# Design review: a nanobody against a Bacillota ferritin family protein

The surface this nanobody covers, on a ferritin family protein from a Bacillota bacterium, consists of a short exposed strand, its flanking loops and an adjoining helical face. All structures and binding effects described here are computed, and none is measured.

Target sequence: MGNILKFALQMELDGKNFYHKLALHVKDSSHKKALLSLANDEEKHYHQIKAMLETDLNKDLDTEQLVGLQNVFQEQVFVVDYEQLSIIEIYQLALRFEELSVLFYRELAANSMDKAVKTVFIQLSEEEEMHRLQIWQLIQLLNRPEEWYPYLDL

Starting nanobody: QVQLQESGGGLVQAGGSLRLSCAASGNISSINSMGWYRQAPGKERELVAGITNSGATIYADSVKGRFTISRDNAKNTVYLQMNSLKPEDTAVYYCAVSELYVPLGVGDVNYWGQGTQVTVSS

A model of the two together, with the target as the first chain:
Amino acid sequence: MGNILKFALQMELDGKNFYHKLALHVKDSSHKKALLSLANDEEKHYHQIKAMLETDLNKDLDTEQLVGLQNVFQEQVFVVDYEQLSIIEIYQLALRFEELSVLFYRELAANSMDKAVKTVFIQLSEEEEMHRLQIWQLIQLLNRPEEWYPYLDL
Amino acid sequence: QVQLQESGGGLVQAGGSLRLSCAASGNISSINSMGWYRQAPGKERELVAGITNSGATIYADSVKGRFTISRDNAKNTVYLQMNSLKPEDTAVYYCAVSELYVPLGVGDVNYWGQGTQVTVSS
Repeated sequence: MGNILKFALQMELDGKNFYHKLALHVKDSSHKKALLSLANDEEKHYHQIKAMLETDLNKDLDTEQLVGLQNVFQEQVFVVDYEQLSIIEIYQLALRFEELSVLFYRELAANSMDKAVKTVFIQLSEEEEMHRLQIWQLIQLLNRPEEWYPYLDL
Repeated sequence: QVQLQESGGGLVQAGGSLRLSCAASGNISSINSMGWYRQAPGKERELVAGITNSGATIYADSVKGRFTISRDNAKNTVYLQMNSLKPEDTAVYYCAVSELYVPLGVGDVNYWGQGTQVTVSS
């Protein structure tokens, strides 16, 4: 019953590589640094999941309920023209990934019978939720310059 | 409130080409992307191609290299050029628009067209 953990491990690797790819297409150093910071966080999650897989902590996980969850996370593979994406479009794509990651770890936590394992998945879901909120707030700023610029134009 | 007018479907032999078009009208100020989805009999509706306001394109792996999405911003019209058609491409094709900048799934769509049948015979 390590298949869902192997899926999570691959998802974190894909997330790290995704953020690295986004960063390659961004010229602004602040945005590039933010994307690389997200990639580093995905790498930390990769190592956390790898440690769990090696200790076999999730023996009680109900794999039949998680089969449905895997299908939700197996979105159709898409070829995206990253060179043409604007910075707000890049962050919306990042937001989408973070939203799916939050839902994924919340579902794993809800189906975990071991309290220590459940606690790890809750913590991972909270870390992804923090990323989601940060990206969402940045998108709001980028979408509504008038709401932020009135006090800057004093 | 948003109206989507599709055209260009039909019957074509394998290896042939079709061009779909979809004009958006009405209350479109909040629309940030347009695209094409398809639904084959017994299958779920899936993204075929999308295009963002910046002109960035998104393609399903199964159609990349054969299909080309484009748009005319002045007409609020999106096009799907479908080349090298295969029987597996047979489906109802739906024009779709989204308030999201990069729509990837069915749940991201705000307004759907009526659909146009594309049938590829072997």

Residues are numbered sequentially along each chain, without an antibody numbering scheme. The binder's CDR2 and nearby framework run along the target from Val77 to Asp81, pairing backbone to backbone. CDR2 also reaches target Gln84, Leu85 and Glu89, while CDR3 lies across the helix from Ile88 to Arg96. Every change is made in the binder, and each candidate is compared with the parent sequence, the best design up to that point.

## 1. Positions 57, 101 and 102

This candidate has tyrosine in place of Thr57, asparagine in place of Tyr101 and lysine in place of Val102. Thr57 pairs with the backbone of target Asp81. Tyr101 lies against target Ile88, Glu89 and Gln92 and hydrogen-bonds to Asn143, while Val102 meets Glu89, Gln92 and Leu93.

The candidate is predicted to perform far worse than the parent, with no reliable pose, and is dropped. Losing a ring and putting a charge beside target Leu93 could both spoil CDR3 packing, but the changes cannot be separated.

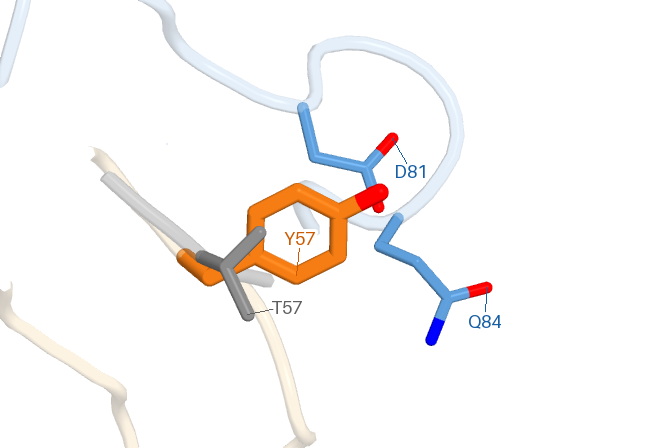
Tyrosine in place of Thr57, laid onto the parent's pose near target Asp81 and Gln84, with the old side chain gray, the new one orange and target residues blue. Dashes in these pictures mark polar contacts in a single prediction; some don't hold up in repeat predictions, and the text doesn't count them.

## 2. Positions 52, 53 and 59

Here tyrosine stands in place of Thr52, arginine in place of Asn53 and isoleucine in place of Tyr59. Thr52 touches and hydrogen-bonds to target Glu89, which Asn53 only grazes. Tyr59 pairs with the backbone of target Val79.

The predicted verdict is an improved binder, and it becomes the parent. Tyr52 gives up the hydrogen bond but rests against both Leu85 and Glu89. Arg53 bonds to Glu89 through its backbone, and Ile59 keeps the strand pairing. In CDR3, Val102 adds packing against target Gln92 and Leu104 leaves target Phe78. Broader coverage or a positive charge near Glu89 may help, though no single change can take the credit.

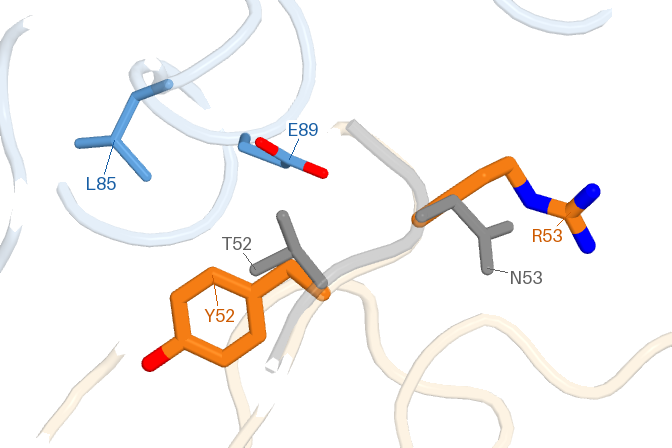
Tyrosine in place of Thr52 and arginine in place of Asn53, with target Leu85 and Glu89.

## 3. Position 57

The change is lysine in place of Thr57, the backbone partner of target Asp81.

Predicted engagement stays about the same, so the parent is kept. Lys57 preserves the pairing but forms no salt bridge, and binder Ser54 loses a backbone hydrogen bond to target Gln84. A main-chain contact probably depends little on which of these side chains is attached.

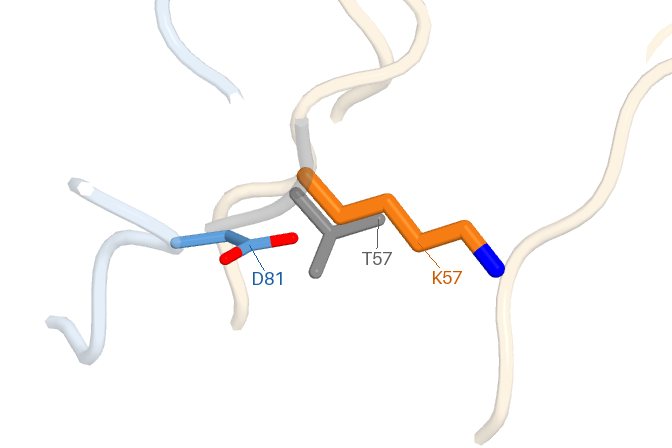
Lysine in place of Thr57, with target Asp81.

## 4. Position 103

This candidate has leucine in place of Pro103, a CDR3 residue with no lasting target contact.

The modeled complex is stabilized, and the change is carried forward. Leu103 makes no lasting contact either, so the contacts do not explain the gain. Removing proline's backbone constraint may let the loop settle better.

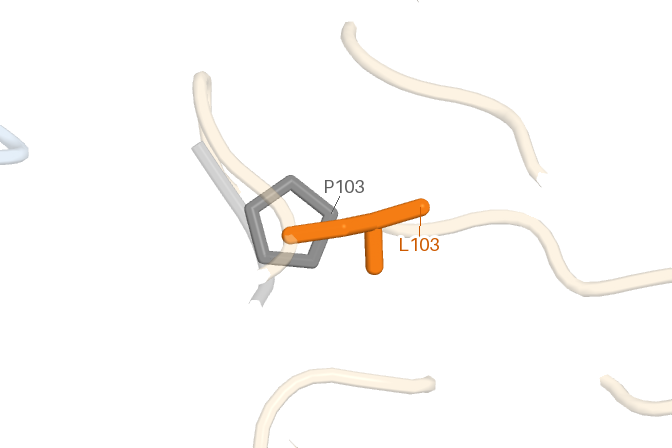
Leucine in place of Pro103, with no target residue close enough to be drawn.

## 5. Position 54

The change is asparagine in place of Ser54. The serine hydroxyl hydrogen-bonds to target Glu89 and the backbone of Gln84, and its own backbone bonds to both residues.

The prediction is far worse, without a dependable pose, and the parent stands. Asparagine is also polar, but its larger amide probably cannot fit where the short hydroxyl does.

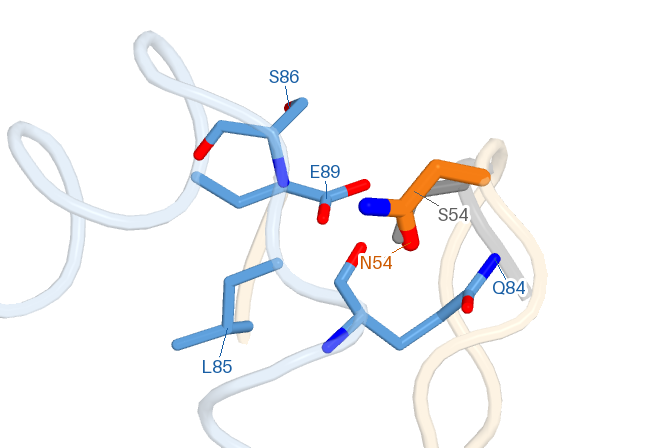
Asparagine in place of Ser54, laid onto the parent's pose beside target Gln84, Leu85, Ser86 and Glu89.

## 6. Position 59

Here valine stands in place of Ile59, which pairs with the backbone of target Val79.

The candidate is predicted to perform on par with the parent and is not adopted. Val59 makes the same pairing, and the carbon it lacks appears to contribute little.

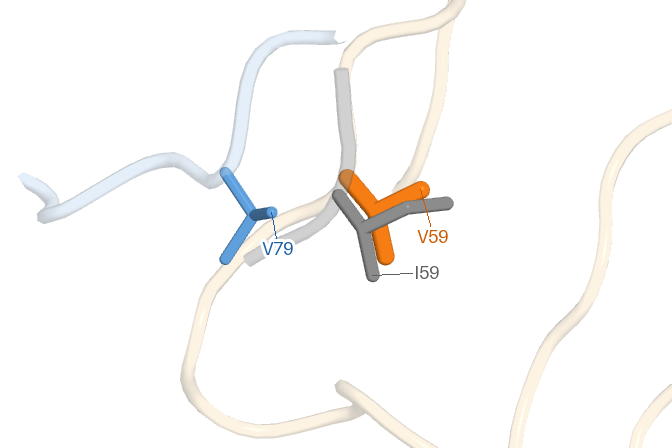
Valine in place of Ile59, with target Val79.

## 7. Position 101

This candidate has tryptophan in place of Tyr101. The tyrosine lies against target Ile88, Glu89, Gln92 and Asn143, with a side-chain hydrogen bond to Asn143 and a backbone one to Gln92.

The computed verdict is an equivalent binder, so tyrosine stays. Trp101 keeps both bonds and all the packing except that against Asn143, while binder Leu104 gains contact with target Phe73. The site seems to accept a larger ring without rewarding it.

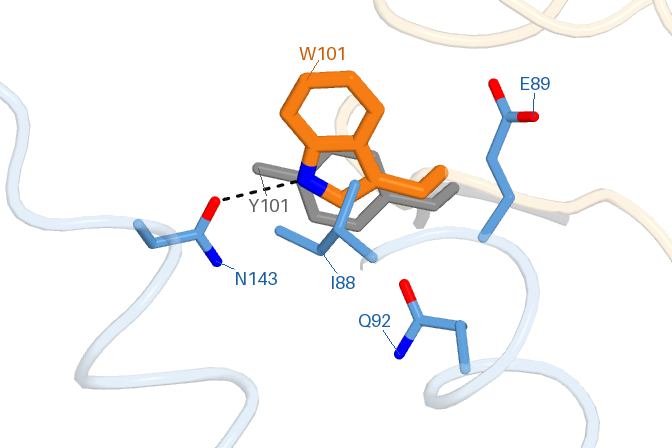
Tryptophan in place of Tyr101, with target Ile88, Glu89, Gln92 and Asn143.

## 8. Positions 52, 56 and 59

The changes are alanine in place of Tyr52, leucine in place of Ala56 and tyrosine in place of Ile59. Tyr52 covers target Leu85 and Glu89, Ala56 sits against Gln84 and Leu85, and Ile59 pairs with Val79.

Predicted engagement wanes sharply, no trustworthy pose emerges, and the candidate is dropped. Lost coverage at 52 or crowding at 56 could be responsible, but this candidate alone cannot tell them apart.

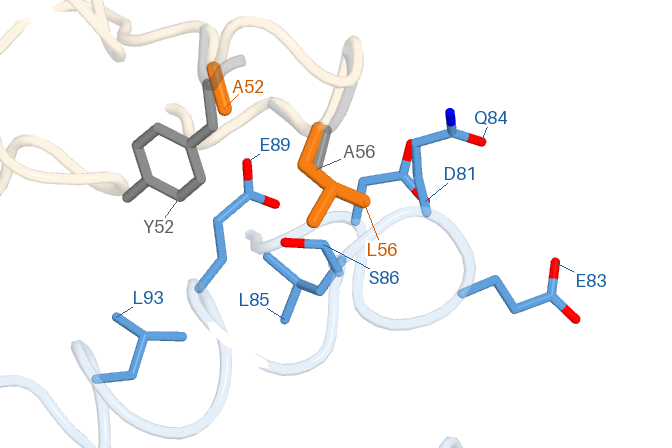
Leucine in place of Ala56 and alanine in place of Tyr52, laid onto the parent's pose near target Gln84, Leu85 and Glu89.

## 9. Position 100

Here phenylalanine stands in place of Leu100, which rests against target Gln92.

The complex is stabilized in the model, and this candidate becomes the parent. Phe100 touches the same residue and gains no new partner. A flat ring may cover the glutamine better than a branched chain does.

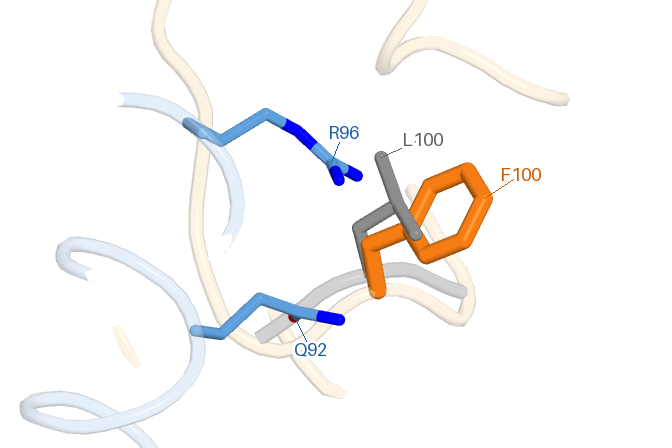
Phenylalanine in place of Leu100, with target Gln92 and Arg96.

## 10. Positions 56, 58 and 104

This candidate has valine in place of each of Ala56, Ile58 and Leu104. Ala56 meets target Gln84 and Leu85, Ile58 meets Phe78 and Val80, and Leu104 meets Phe73, Leu93 and Arg96.

The computed result is far worse, with no reliable pose, and the parent is kept. Valine adds bulk at 56 and shortens two hydrophobic contacts, so crowding, gaps or both could be the cause.

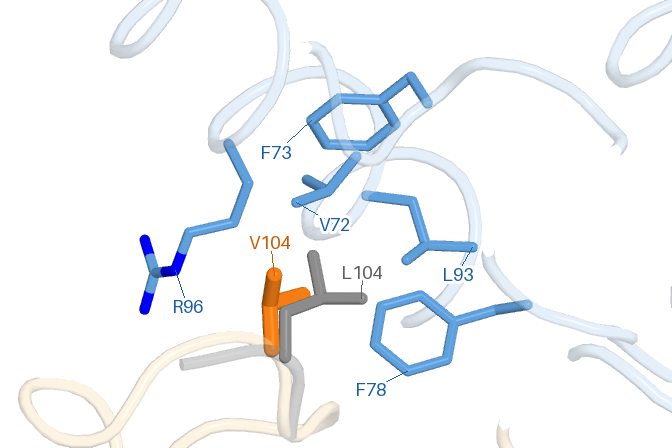
Valine in place of Leu104, laid onto the parent's pose near target Phe73, Phe78, Leu93 and Arg96.

## 11. Position 56

The only change is leucine in place of Ala56, whose methyl group sits against target Gln84 and Leu85.

The candidate is predicted to perform far worse than the parent, finds no dependable pose and is dropped. There is probably little room beyond a methyl group here. This change could by itself account for candidate 8, leaving the effect of alanine at 52 unknown.

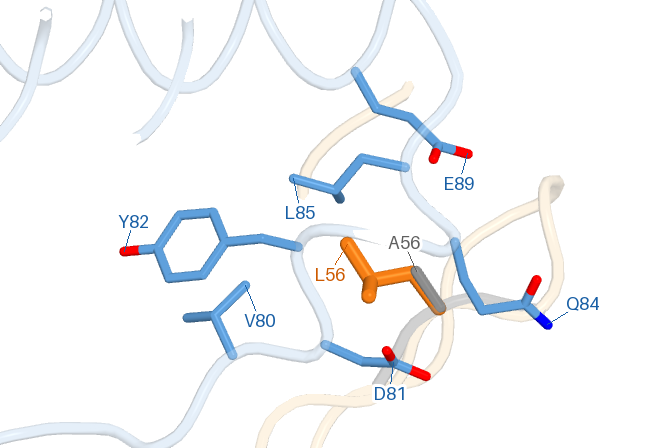
Leucine in place of Ala56, laid onto the parent's pose near target Asp81, Gln84 and Leu85.

## 12. Position 59

Tyrosine in place of Ile59 restores the starting residue opposite the backbone of target Val79.

The predicted verdict is an equivalent binder, and isoleucine stays. Tyr59 pairs just as isoleucine and valine do, which suggests that the gain in candidate 2 comes from position 52, position 53 or both.

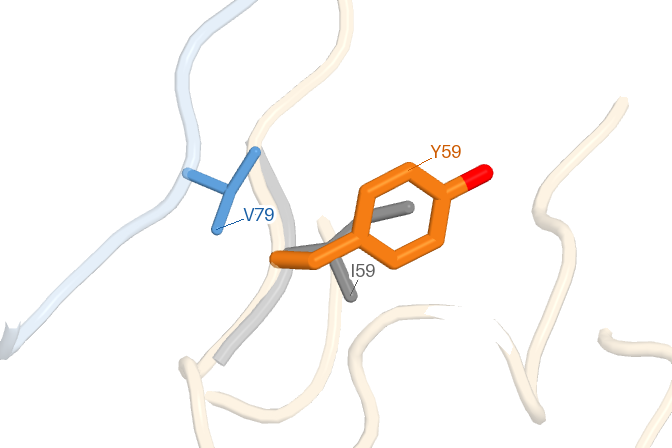
Tyrosine in place of Ile59, with target Val79.

## 13. Position 101

Phenylalanine in place of Tyr101 removes the hydroxyl that bonds to target Asn143 from a ring that also covers Ile88, Glu89 and Gln92.

Modeled engagement persists essentially unchanged, and the parent stands. Phe101 loses that bond but retains all the packing and the backbone bond to Gln92. The ring appears to matter more than its polar tip.

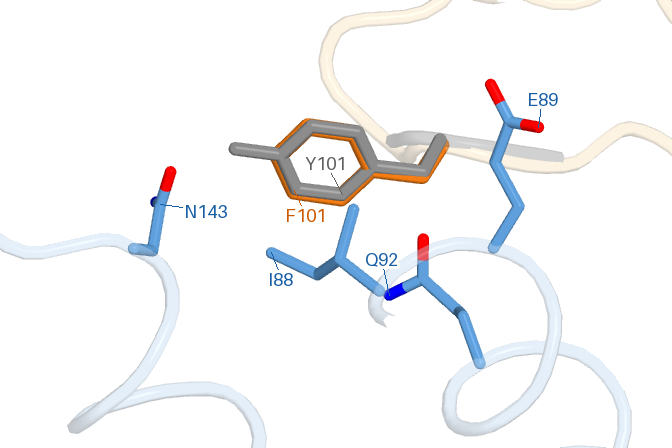
Phenylalanine in place of Tyr101, with target Ile88, Glu89, Gln92 and Asn143.

## 14. Positions 54, 59 and 100

This candidate has aspartate in place of Ser54, proline in place of Ile59 and leucine in place of Phe100. The old residues respectively bond to target Gln84 and Glu89, pair with Val79 and cover Gln92.

The modeled complex is greatly destabilized, with no credible pose, and the changes are discarded. Aspartate brings bulk and a like charge toward Glu89, proline lacks the backbone NH used in strand pairing, and leucine undoes an earlier gain. Their separate shares are unknown.

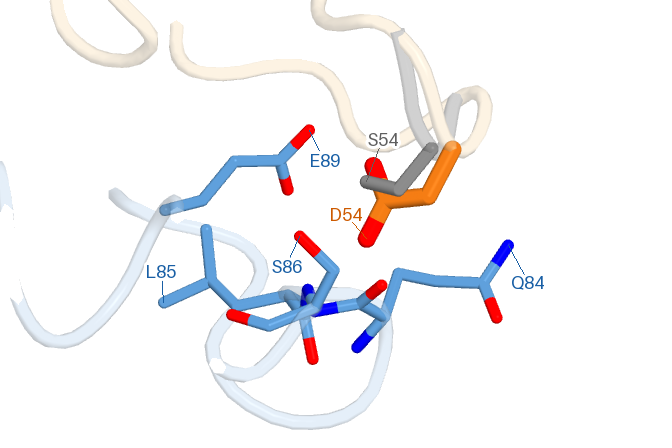
Aspartate in place of Ser54, laid onto the parent's pose beside target Gln84, Leu85, Ser86 and Glu89.

## 15. Position 57

Lysine in place of Thr57, the backbone partner of target Asp81, now comes on a parent carrying Phe100 and Leu103.

The prediction is again about equal to the parent, so threonine stays. Lys57 keeps the pairing and adds a backbone hydrogen bond to Asp81, but still forms no salt bridge. Its charge seems to go unused.

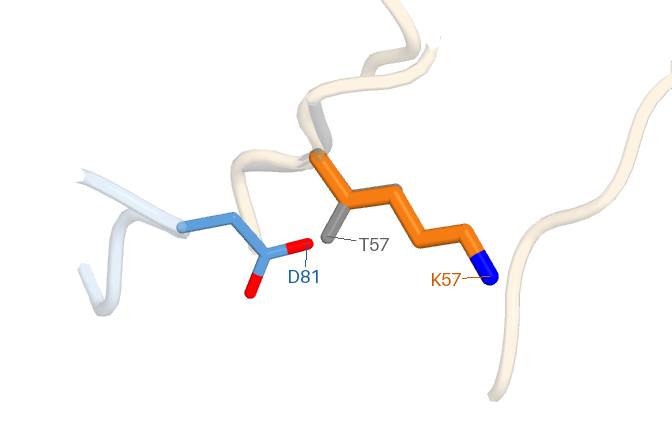
Lysine in place of Thr57, with target Asp81.

## 16. Positions 52, 54 and 58

The changes are phenylalanine in place of Tyr52, arginine in place of Ser54 and aspartate in place of Ile58. Tyr52 covers target Leu85 and Glu89, Ser54 bonds to Gln84 and Glu89, and Ile58 lies against Phe78 and Val80.

The candidate is predicted to perform far worse, lacks a reliable pose and is dropped. Arginine probably crowds position 54 despite its complementary charge, and aspartate would put a charge on a hydrophobic patch. None of the changes is isolated.

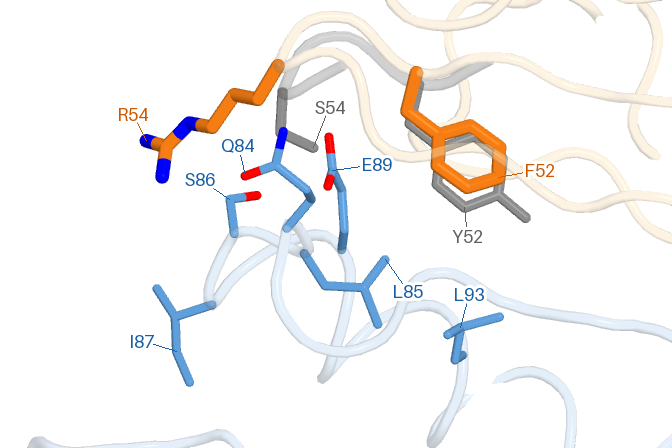
Arginine in place of Ser54 and phenylalanine in place of Tyr52, laid onto the parent's pose near target Gln84, Leu85, Glu89 and Leu93.

## What this target wants from a binder

The best design is candidate 9, which carries Tyr52, Arg53, Ile59, Phe100 and Leu103. It is predicted to bind far better than the start, with a confidently modeled interface.

Final nanobody: QVQLQESGGGLVQAGGSLRLSCAASGNISSINSMGWYRQAPGKERELVAGIYRSGATIIADSVKGRFTISRDNAKNTVYLQMNSLKPEDTAVYYCAVSEFYVLLGVGDVNYWGQGTQVTVSS

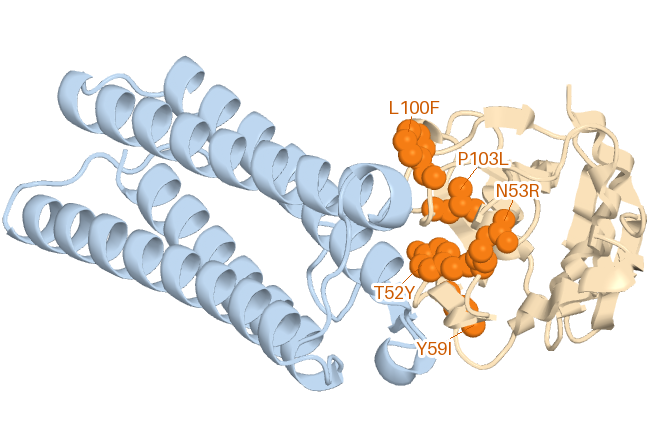
The whole final complex, with the target pale blue, the binder pale orange and the side chains that differ from the start as orange spheres.

Along the target's strand, the predictions favor intact backbone pairing from binder positions 57, 59 and 61 to Asp81, Val79 and Val77. Side chains have some latitude here: threonine or lysine at 57, and isoleucine, valine or tyrosine at 59. Binder Leu47, Ile58 and Ala60 cover target Phe78, which argues for keeping them nonpolar.

Around target Gln84, Leu85 and Glu89, the predictions favor small residues, serine at 54 and alanine at 56, accompanied by Tyr52 and Arg53. On the helical face they favor phenylalanine at 100, an aromatic ring at 101 and leucine over proline at 103. The final model also retains nonpolar Val102 and Leu104 against target Leu93 and a salt bridge from binder Asp108 to target Arg96, though none is tested alone.

The clearest thing to avoid is added bulk at 54 or 56, where single changes are enough to lose the predicted pose. Proline at 59, charges at 58 or 102, a small polar residue at 101 and shorter side chains at 58 or 104 are also suspect, but the evidence against them comes only from combined changes.